Nanobody variants against the late competence development protein ComFB

The site on ComFB, a late competence development protein from Gammaproteobacteria, poses a problem of mixed chemistry. Its largely helical surface sets methionines and leucines among acidic, basic and amide side chains, so a binder must cover greasy patches without stranding polar groups away from water.

The target sequence, which may be one domain of the protein: MKLNDDIHNYYEHLVVDHIQALGLHQRFDDEFLADLCCLVLNQLPPRYIRYEVDMAFFLSADKRMEMDMQVQDAVDKGVKFLEKRRADERDAKD

The starting nanobody (VHH), 120 residues long: QVQLQESGGGLVQPGGSLRLSCAASGFTISDDSMNWVRQAPEKGLEWVSAILSVGNLTYYKDSVKGRFTVSRDNAKNTLYLQMNSLKPEDAAQYYCAKLNFIPDGGGMYRGQGTQVTVSS

The two are predicted to dock like this:
């Protein structure tokens, strides 16, 4: 038995939306963004769904805002972490 | 203990300006994303603006872009919201907010808020 390909984490599209809203896709290369997405999604609570309407149906407005703030903060910390790691790798080569 | 204290609200005419302040204690404001949220009567909380720890990047709800500016003073551990060209729809109780990552903390920290009233 295989998992249905329609199963996904609700946070995935929120992460992409925040990356685009901040213009990070214009500032960083694809490898950085891939690392960022993995780092961010692994720090967020699991929210696996099949249908987007199921989340909209059960989320209060306050909970929606908390989820957006969680994504925002995870993206912020993730960029800070990855930039420091790349800077440290540069310094270690010197 | 994380504490947030908003101030600077008041009564202003349409087109006027106000500057809100949020004094933070119990954490270093430059280490976190900080947010302004607001609540009008008979409405839920509405996100307004954020300033990120990385690069001091800022972003805004579309309806306030170009009119509001979020900033912080790390030496004073204080967040600001400069509100220009105020409209009646901006009237609300304004809160600064940060996430609570501890599961038993209730989602986010915010203060008691400061009231912004816009009337002619």
């Amino acid at each position: 038995m295989k998992l249905n390909d329609d199963i996904h984490n609700y946070y995935e599209h929120l992460v992409v939306d925040h990356i685009q809203a901040l213009g990070l896709h214009q500032r960083f290369d694809d490898e950085f963004l891939a690392d960022l997405c993995c780092l961010v999604l692994n720090q967020l609570p699991p929210r696996y769904i099949r249908y987007e309407v199921d989340m909209a149906f059960f989320l209060s407005a306050d909970k929606r805002m908390e989820m957006d703030m969680q994504v925002q903060d995870a993206v912020d910390k993730g960029v800070k972490f990855l930039e420091k790691r790349r800077a440290d790798e540069r310094d270690a080569k010197d | 203990q994380v504490q947030l204290q908003e101030s600077g609200g008041g009564l202003v005419q349409p087109g006027g300006s106000l500057r809100l302040s949020c004094a933070a204690s119990g954490f270093t404001i430059s280490d976190d994303s900080m947010n302004w949220v607001r609540q009008a009567p008979e409405k839920g909380l509405e996100w307004v603006s954020a300033i990120l720890s990385v690069g001091n990047l800022t972003y805004y709800k579309d309806s306030v872009k170009g009119r509001f500016t979020v900033s912080r003073d790390n030496a004073k551990n204080t967040l600001y919201l400069q509100m220009n060209s105020l409209k009646p729809e901006d009237a609300a109780q304004y809160y600064c907010a940060k996430l609570n990552f501890i599961p038993d903390g209730g989602g986010m920290y915010r203060g008691q808020g400061t009231q912004v009233t816009v009337s002619s």

Numbering runs sequentially along each chain and follows no antibody scheme. All structures and binding effects here are computed estimates that experiments would have to confirm. Each candidate is made from the running best, initially the starting design, and compared with it.

Mutating glycine 107 to glutamate in the binder's CDR3 leaves predicted affinity about level. Both residues only graze target Glu66, so the added charge probably lies at the margin of the interface. The mutation is not kept.

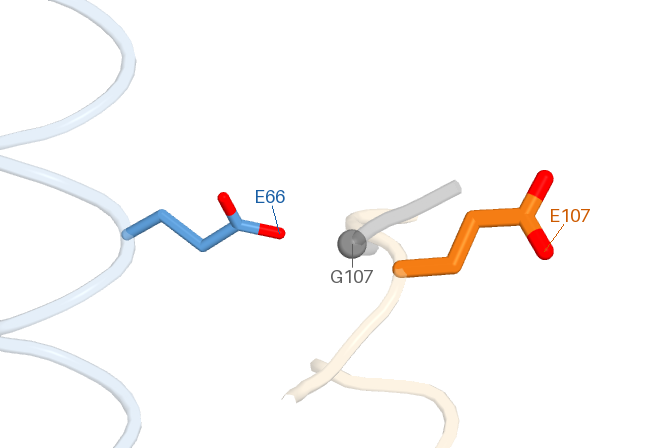
Glycine 107 to glutamate near target Glu66, with the old side chain gray, the new one orange and target residues blue. These views use one predicted model apiece and draw its polar contacts as dashes; the text counts only contacts that most of the models share.

The next candidate combines aspartate 32 to tryptophan and serine 33 to asparagine in CDR1 with leucine 99 to valine in CDR3, and predicted binding is far weaker. Previously, binder Asp32 forms a salt bridge with target Lys77, Ser33 hydrogen-bonds to target Asp73 and Asp76, and Leu99 rests against target Met69, Gln70 and Asp73. The variant cannot be placed reliably, and no single mutation can be blamed.

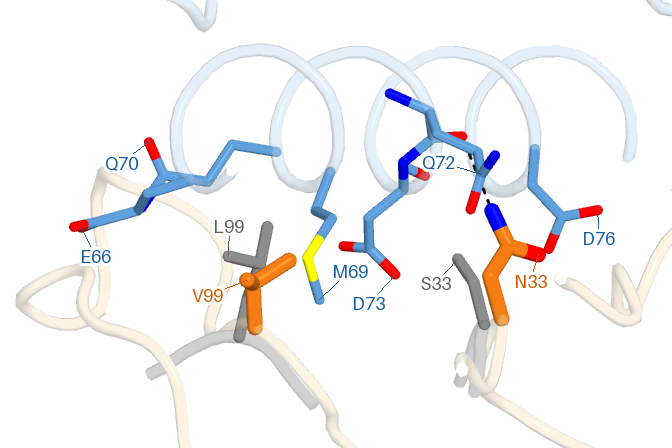
Leucine 99 to valine and serine 33 to asparagine, with target Glu66, Met69, Gln70, Gln72, Asp73 and Asp76.

Glycine 107 to histidine is predicted to be tolerated, without advantage. The faint contact with target Glu66 fades, while binder framework residue Leu45 gains a backbone hydrogen bond to target Asp62. The starting design remains the running best.

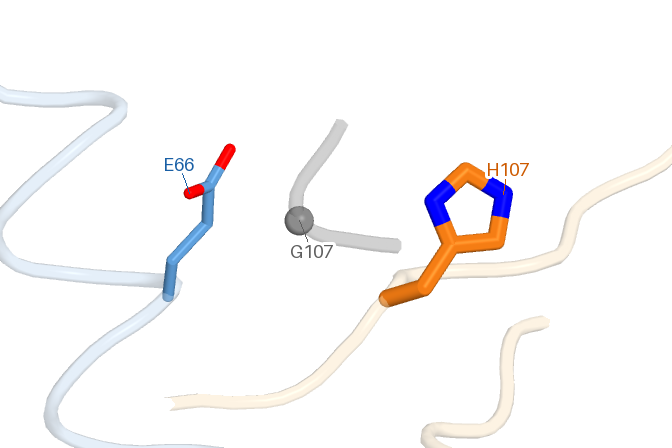
Glycine 107 to histidine, with target Glu66.

With leucine 52 to tyrosine and valine 54 to lysine in CDR2, plus phenylalanine 101 to leucine in CDR3, the nanobody is much less likely to bind, by the model. Binder Leu52 originally covers target Leu22, Gln72 and Asp76, Val54 meets target Asp76 and Val79, and Phe101 brushes target Asp73 and Lys77. Disrupted CDR2 packing is a plausible cause, but no dependable complex emerges to show it.

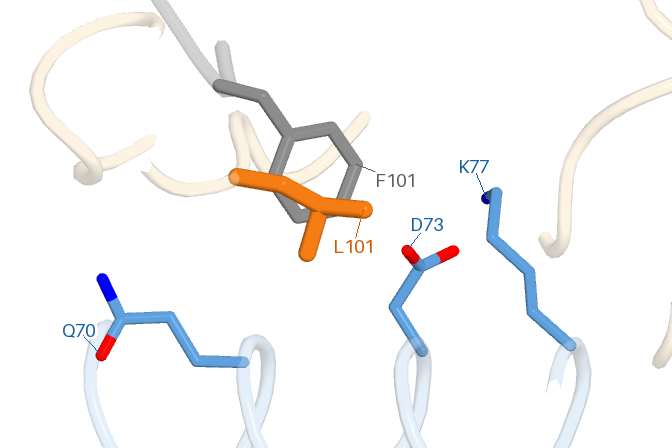
Phenylalanine 101 to leucine, laid onto the earlier design's pose, with target Gln70, Asp73 and Lys77.

Changing glycine 55 to arginine in CDR2 makes predicted affinity rise. Glycine has no lasting contact, whereas arginine lies against target Glu83 and forms a salt bridge with it, apparently outweighing the like charge of nearby target Arg27. Binder Ser33 also settles against target Gln72. This candidate becomes the running best.

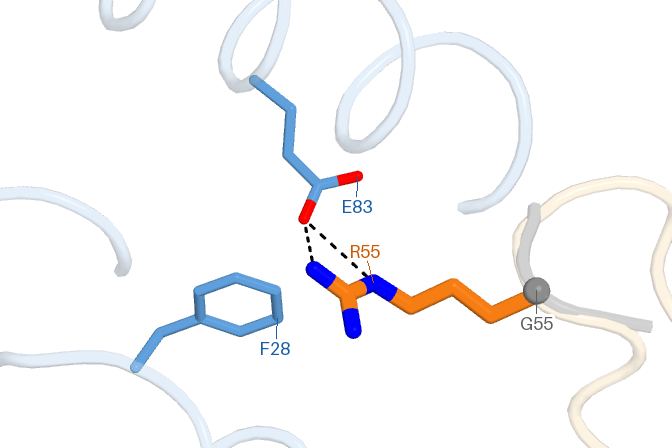
Glycine 55 to arginine, with target Phe28 and Glu83.

Phenylalanine 101 to tyrosine outperforms the running best in silico and is carried forward. The ring still leans on target Asp73, and the new hydroxyl hydrogen-bonds to it. The gain probably comes from giving a partly covered carboxylate a polar partner.

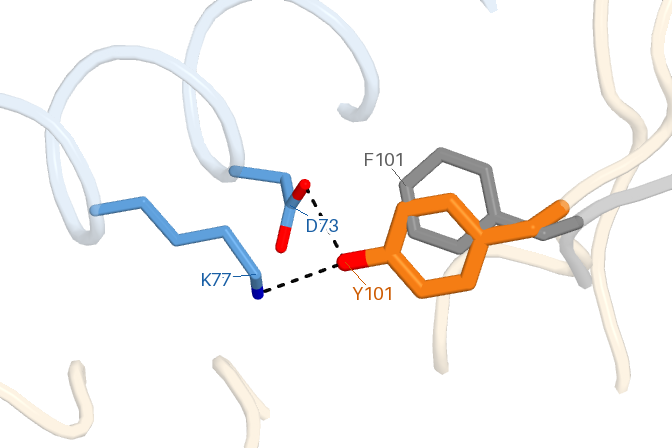
Phenylalanine 101 to tyrosine, with target Asp73 and Lys77.

On mutating asparagine 35 to serine in CDR1, predicted affinity falls sharply. The asparagine touches target Met69 and hydrogen-bonds to target Gln72. Serine may be too short to do both, although the variant's placement is too uncertain to confirm this.

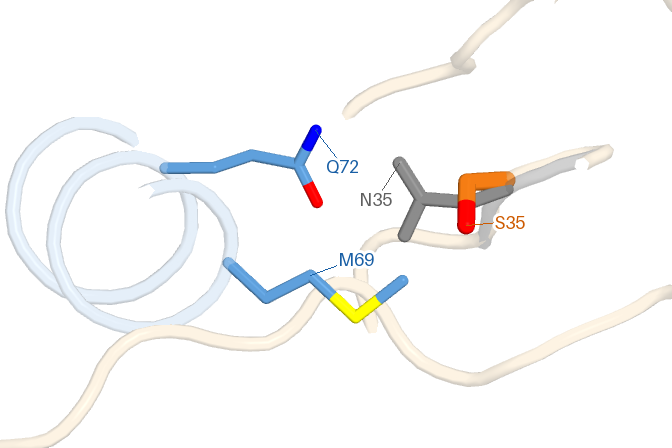
Asparagine 35 to serine, laid onto the earlier design's pose, with target Met69 and Gln72.

Leucine 99 to valine, now alone, makes little difference to predicted binding and is not kept. The smaller hydrophobic side chain still reaches target Met69, Gln70 and Asp73, and contacts gained elsewhere, including a salt bridge from binder Asp32 to target Lys77, bring no net benefit. This points suspicion at the CDR1 mutations that accompanied it earlier.

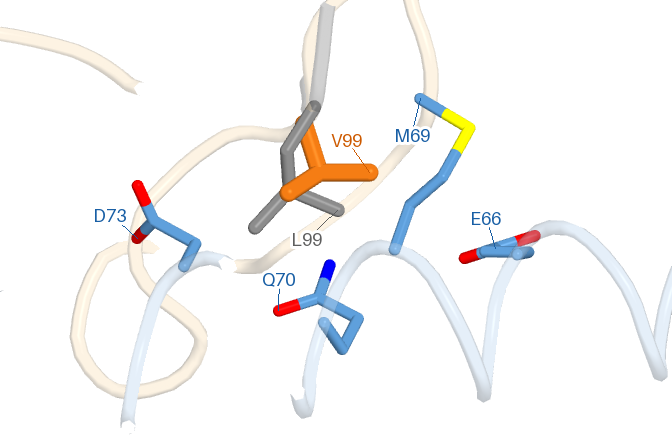
Leucine 99 to valine, with target Glu66, Met69, Gln70 and Asp73.

Serine 53 to alanine in CDR2 is predicted to be damaging. The backbone hydrogen bond to target Asp76 survives, but the bond to target Lys80 disappears with the hydroxyl, which likely explains the loss.

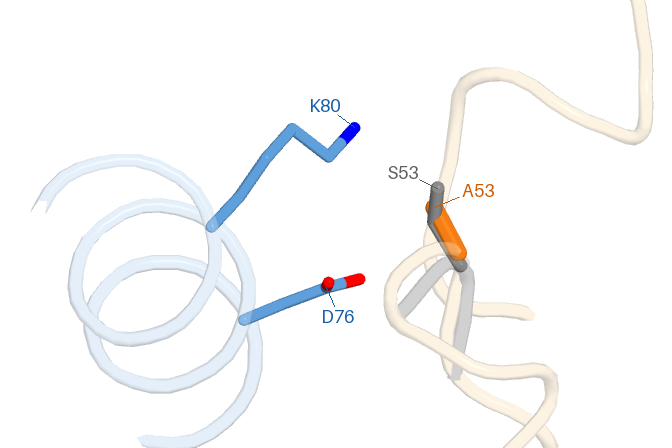
Serine 53 to alanine, with target Asp76 and Lys80.

For tyrosine 59 to phenylalanine, also in CDR2, predicted binding is far weaker. The ring stays against target Ala21 and Leu22 and also meets His18, but its hydrogen bond to target Gln72 is gone. Elsewhere, binder Trp47 gains contact with target Met65, and binder Leu99 loses target Asp73. Leaving the glutamine without this partner appears costly when nothing compensates.

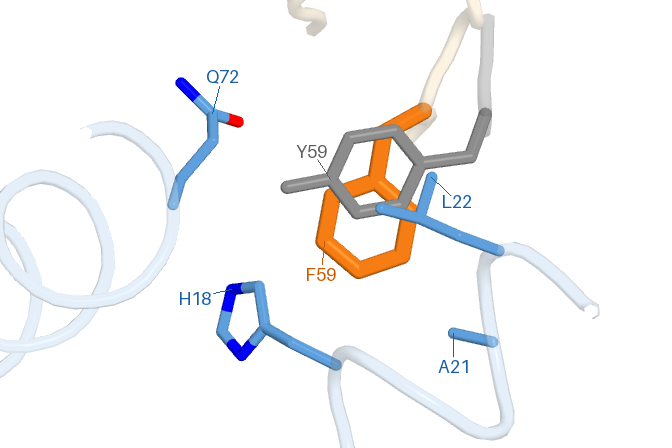
Tyrosine 59 to phenylalanine, with target His18, Ala21, Leu22 and Gln72.

Arginine 55 to glutamate, tyrosine 59 to leucine and, in CDR3, methionine 108 to tryptophan together leave predicted affinity about unchanged. Binder Glu55 swaps partners, pairing with target Arg27 while sitting near the like charge of Glu83. Binder Leu59 retains target Ala21 and Leu22 but lacks the Gln72 bond. Binder Trp108 keeps the contacts with target Met65 and Met69, adds Glu66 and hydrogen-bonds to Asp62. Gains there may offset a loss at position 59. None of these mutations is kept.

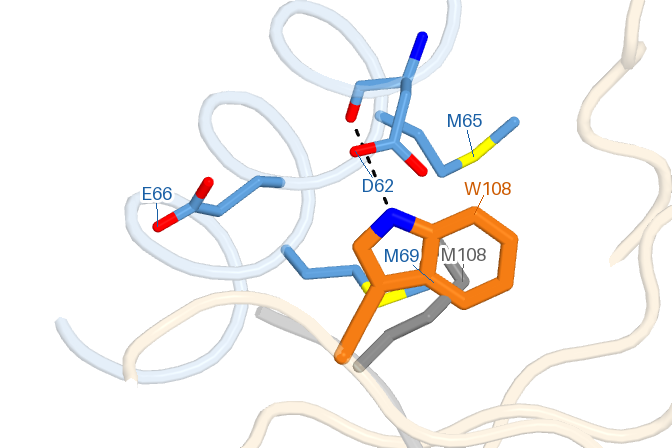
Methionine 108 to tryptophan, with target Asp62, Met65, Glu66 and Met69.

Serine 33 to alanine performs on a par with the running best in silico and is not adopted. Alanine stays against target Gln72 but gives up the hydrogen bond to target Asp76, suggesting that this hydroxyl is dispensable.

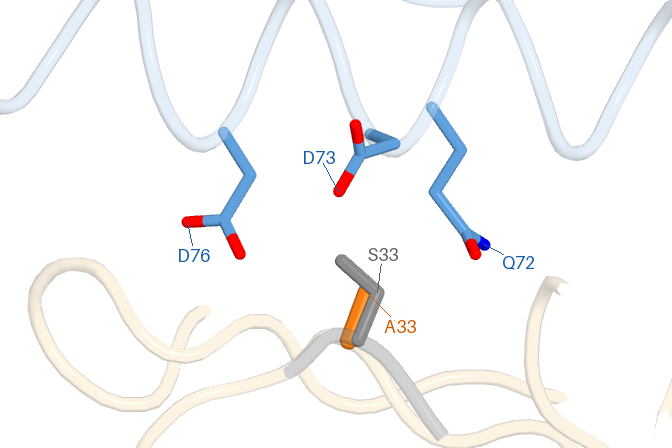
Serine 33 to alanine, with target Gln72, Asp73 and Asp76.

Serine 33 to tyrosine makes predicted affinity fall steeply. No credible arrangement replaces the serine's contacts with target Gln72 and Asp76. Since alanine is tolerated, crowding by the ring is a likelier cause than the lost hydrogen bond.

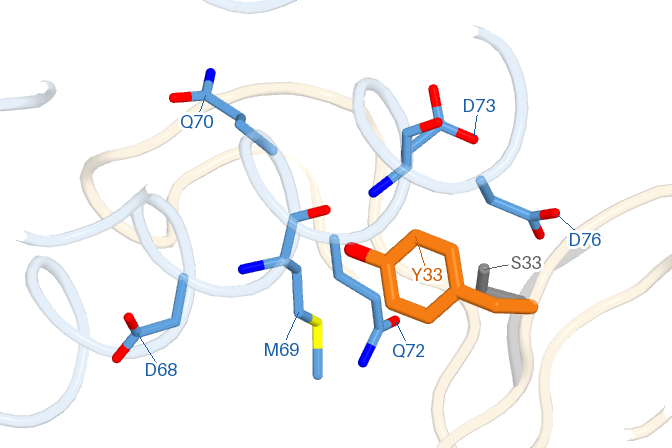
Serine 33 to tyrosine, laid onto the earlier design's pose, with target Asp68, Met69, Gln70, Gln72, Asp73 and Asp76.

A CDR2 candidate pairing alanine 50 to leucine with arginine 55 to tyrosine underperforms in silico. Binder Tyr55 lies against target Arg27 and Glu83, trading the Glu83 salt bridge for a hydrogen bond. Binder Leu50 presses on target Gln72, which alanine hardly reaches, and binder Ser33 and Asn35 lose their contacts with that glutamine. Either the lost charge pair or this rearrangement could be responsible, despite new bonds to target Lys77 and Lys80.

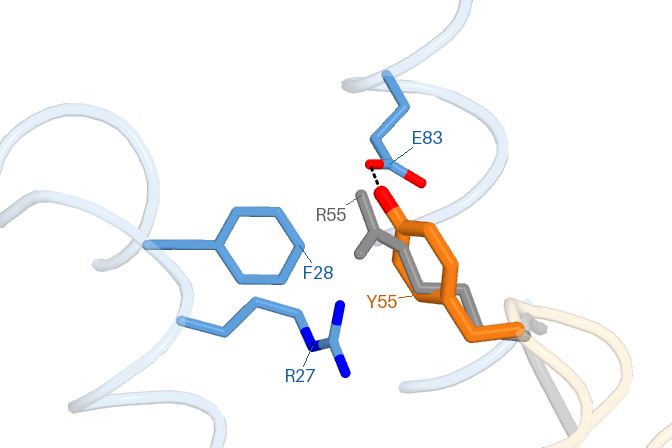
Arginine 55 to tyrosine, with target Arg27, Phe28 and Glu83.

Aspartate 32 to glutamate in CDR1, with glycine 106 to proline and glycine 107 to glutamate in CDR3, is predicted to be advantageous, and all are carried forward. Binder Asp32 sits near the like charge of target Asp73, whereas Glu32 only skims target Asp76. Proline firms up a faint contact with target Gln70. Position 107 still just grazes target Glu66, which gains a backbone hydrogen bond from binder Met108. Less repulsion and a stiffer loop may both help, but neither effect is isolated.

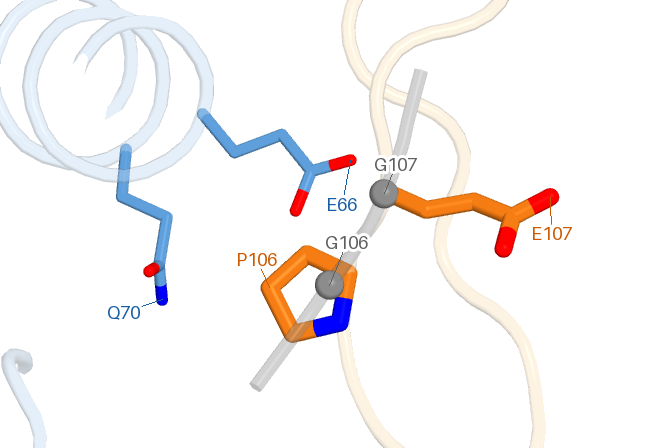
Glycine 106 to proline and glycine 107 to glutamate, with target Glu66 and Gln70.

With serine 33 to leucine, the nanobody is far less likely to bind, by the model. Serine fits against target Gln72 and bonds to Asp76, while the leucine variant finds no trustworthy placement. Lack of room is again the likely reason.

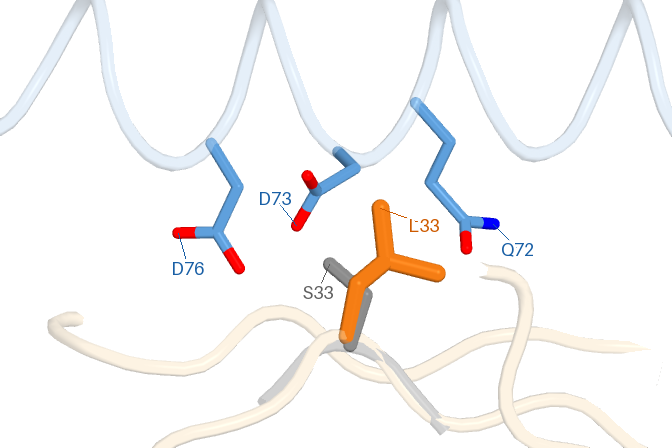
Serine 33 to leucine, laid onto the earlier design's pose, with target Gln72, Asp73 and Asp76.

Combining isoleucine 29 to phenylalanine in CDR1 with tyrosine 59 to arginine gives stronger predicted binding and a new running best. Neither residue at binder position 29 holds a target contact. Binder Arg59 preserves tyrosine's packing against target His18, Ala21 and Leu22 and its bond to Gln72, and adds a hydrogen bond to His18. Its long chain and polar tip seem to suit this mixed patch, though Phe29 or contacts shifting elsewhere may contribute.

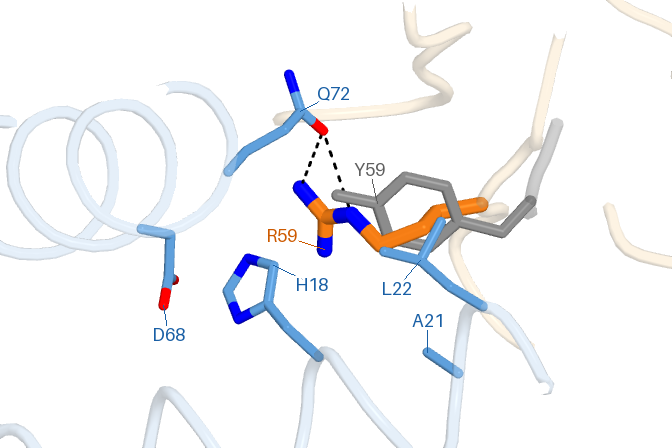
Tyrosine 59 to arginine, with target His18, Ala21, Leu22, Asp68 and Gln72.

Alanine 50 to glycine is predicted to be neutral and is not kept. Both residues scarcely reach target Gln72. Binder Arg59 gains a salt bridge with target Asp68 and binder Tyr101 meets target Gln70, so the contacts do not explain the flat result.

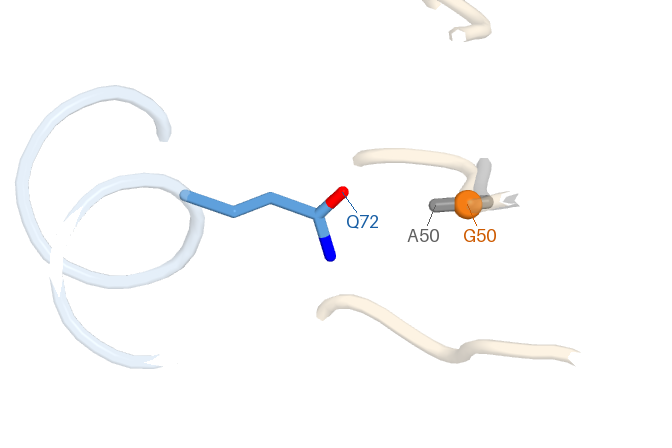
Alanine 50 to glycine, with target Gln72.

The overall best design differs from the start in carrying Phe29, Glu32, Arg55, Arg59, Tyr101, Pro106 and Glu107. Its predicted binding is far stronger, and its interface is modelled with confidence.

Its sequence: QVQLQESGGGLVQPGGSLRLSCAASGFTFSDESMNWVRQAPEKGLEWVSAILSVRNLTRYKDSVKGRFTVSRDNAKNTLYLQMNSLKPEDAAQYYCAKLNYIPDGPEMYRGQGTQVTVSS

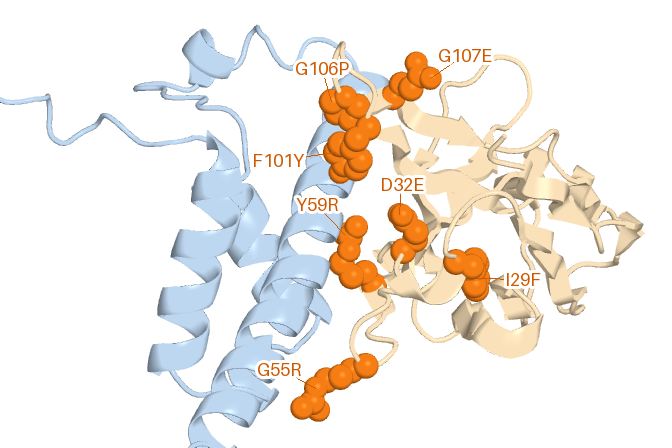
The whole final complex, with the target pale blue, the binder pale orange and side chains that differ from the start as orange spheres.

The predictions favor a binder that covers the target's hydrophobic patches and supplies partners for the polar groups beside them. Binder Leu45, Trp47, Leu99 and Met108 cover target Met65 and Met69, with valine tolerated at 99, while binder Leu52 and Val54 cover target Leu22 and Val79. The favored polar partners are asparagine at 35 for target Gln72, serine at 53 for target Lys80, arginine at 55 for target Glu83 and tyrosine at 101 for target Asp73. Binder position 59 does best with a side chain that both packs and hydrogen-bonds to target Gln72, and binder Glu32, Pro106 and Glu107 are supported only as a set.

Binder position 33 should stay as small as serine or alanine. The predictions argue against bulk there, against shortening Asn35, and against removing the hydrogen-bonding group at 53 or 59 without compensation elsewhere.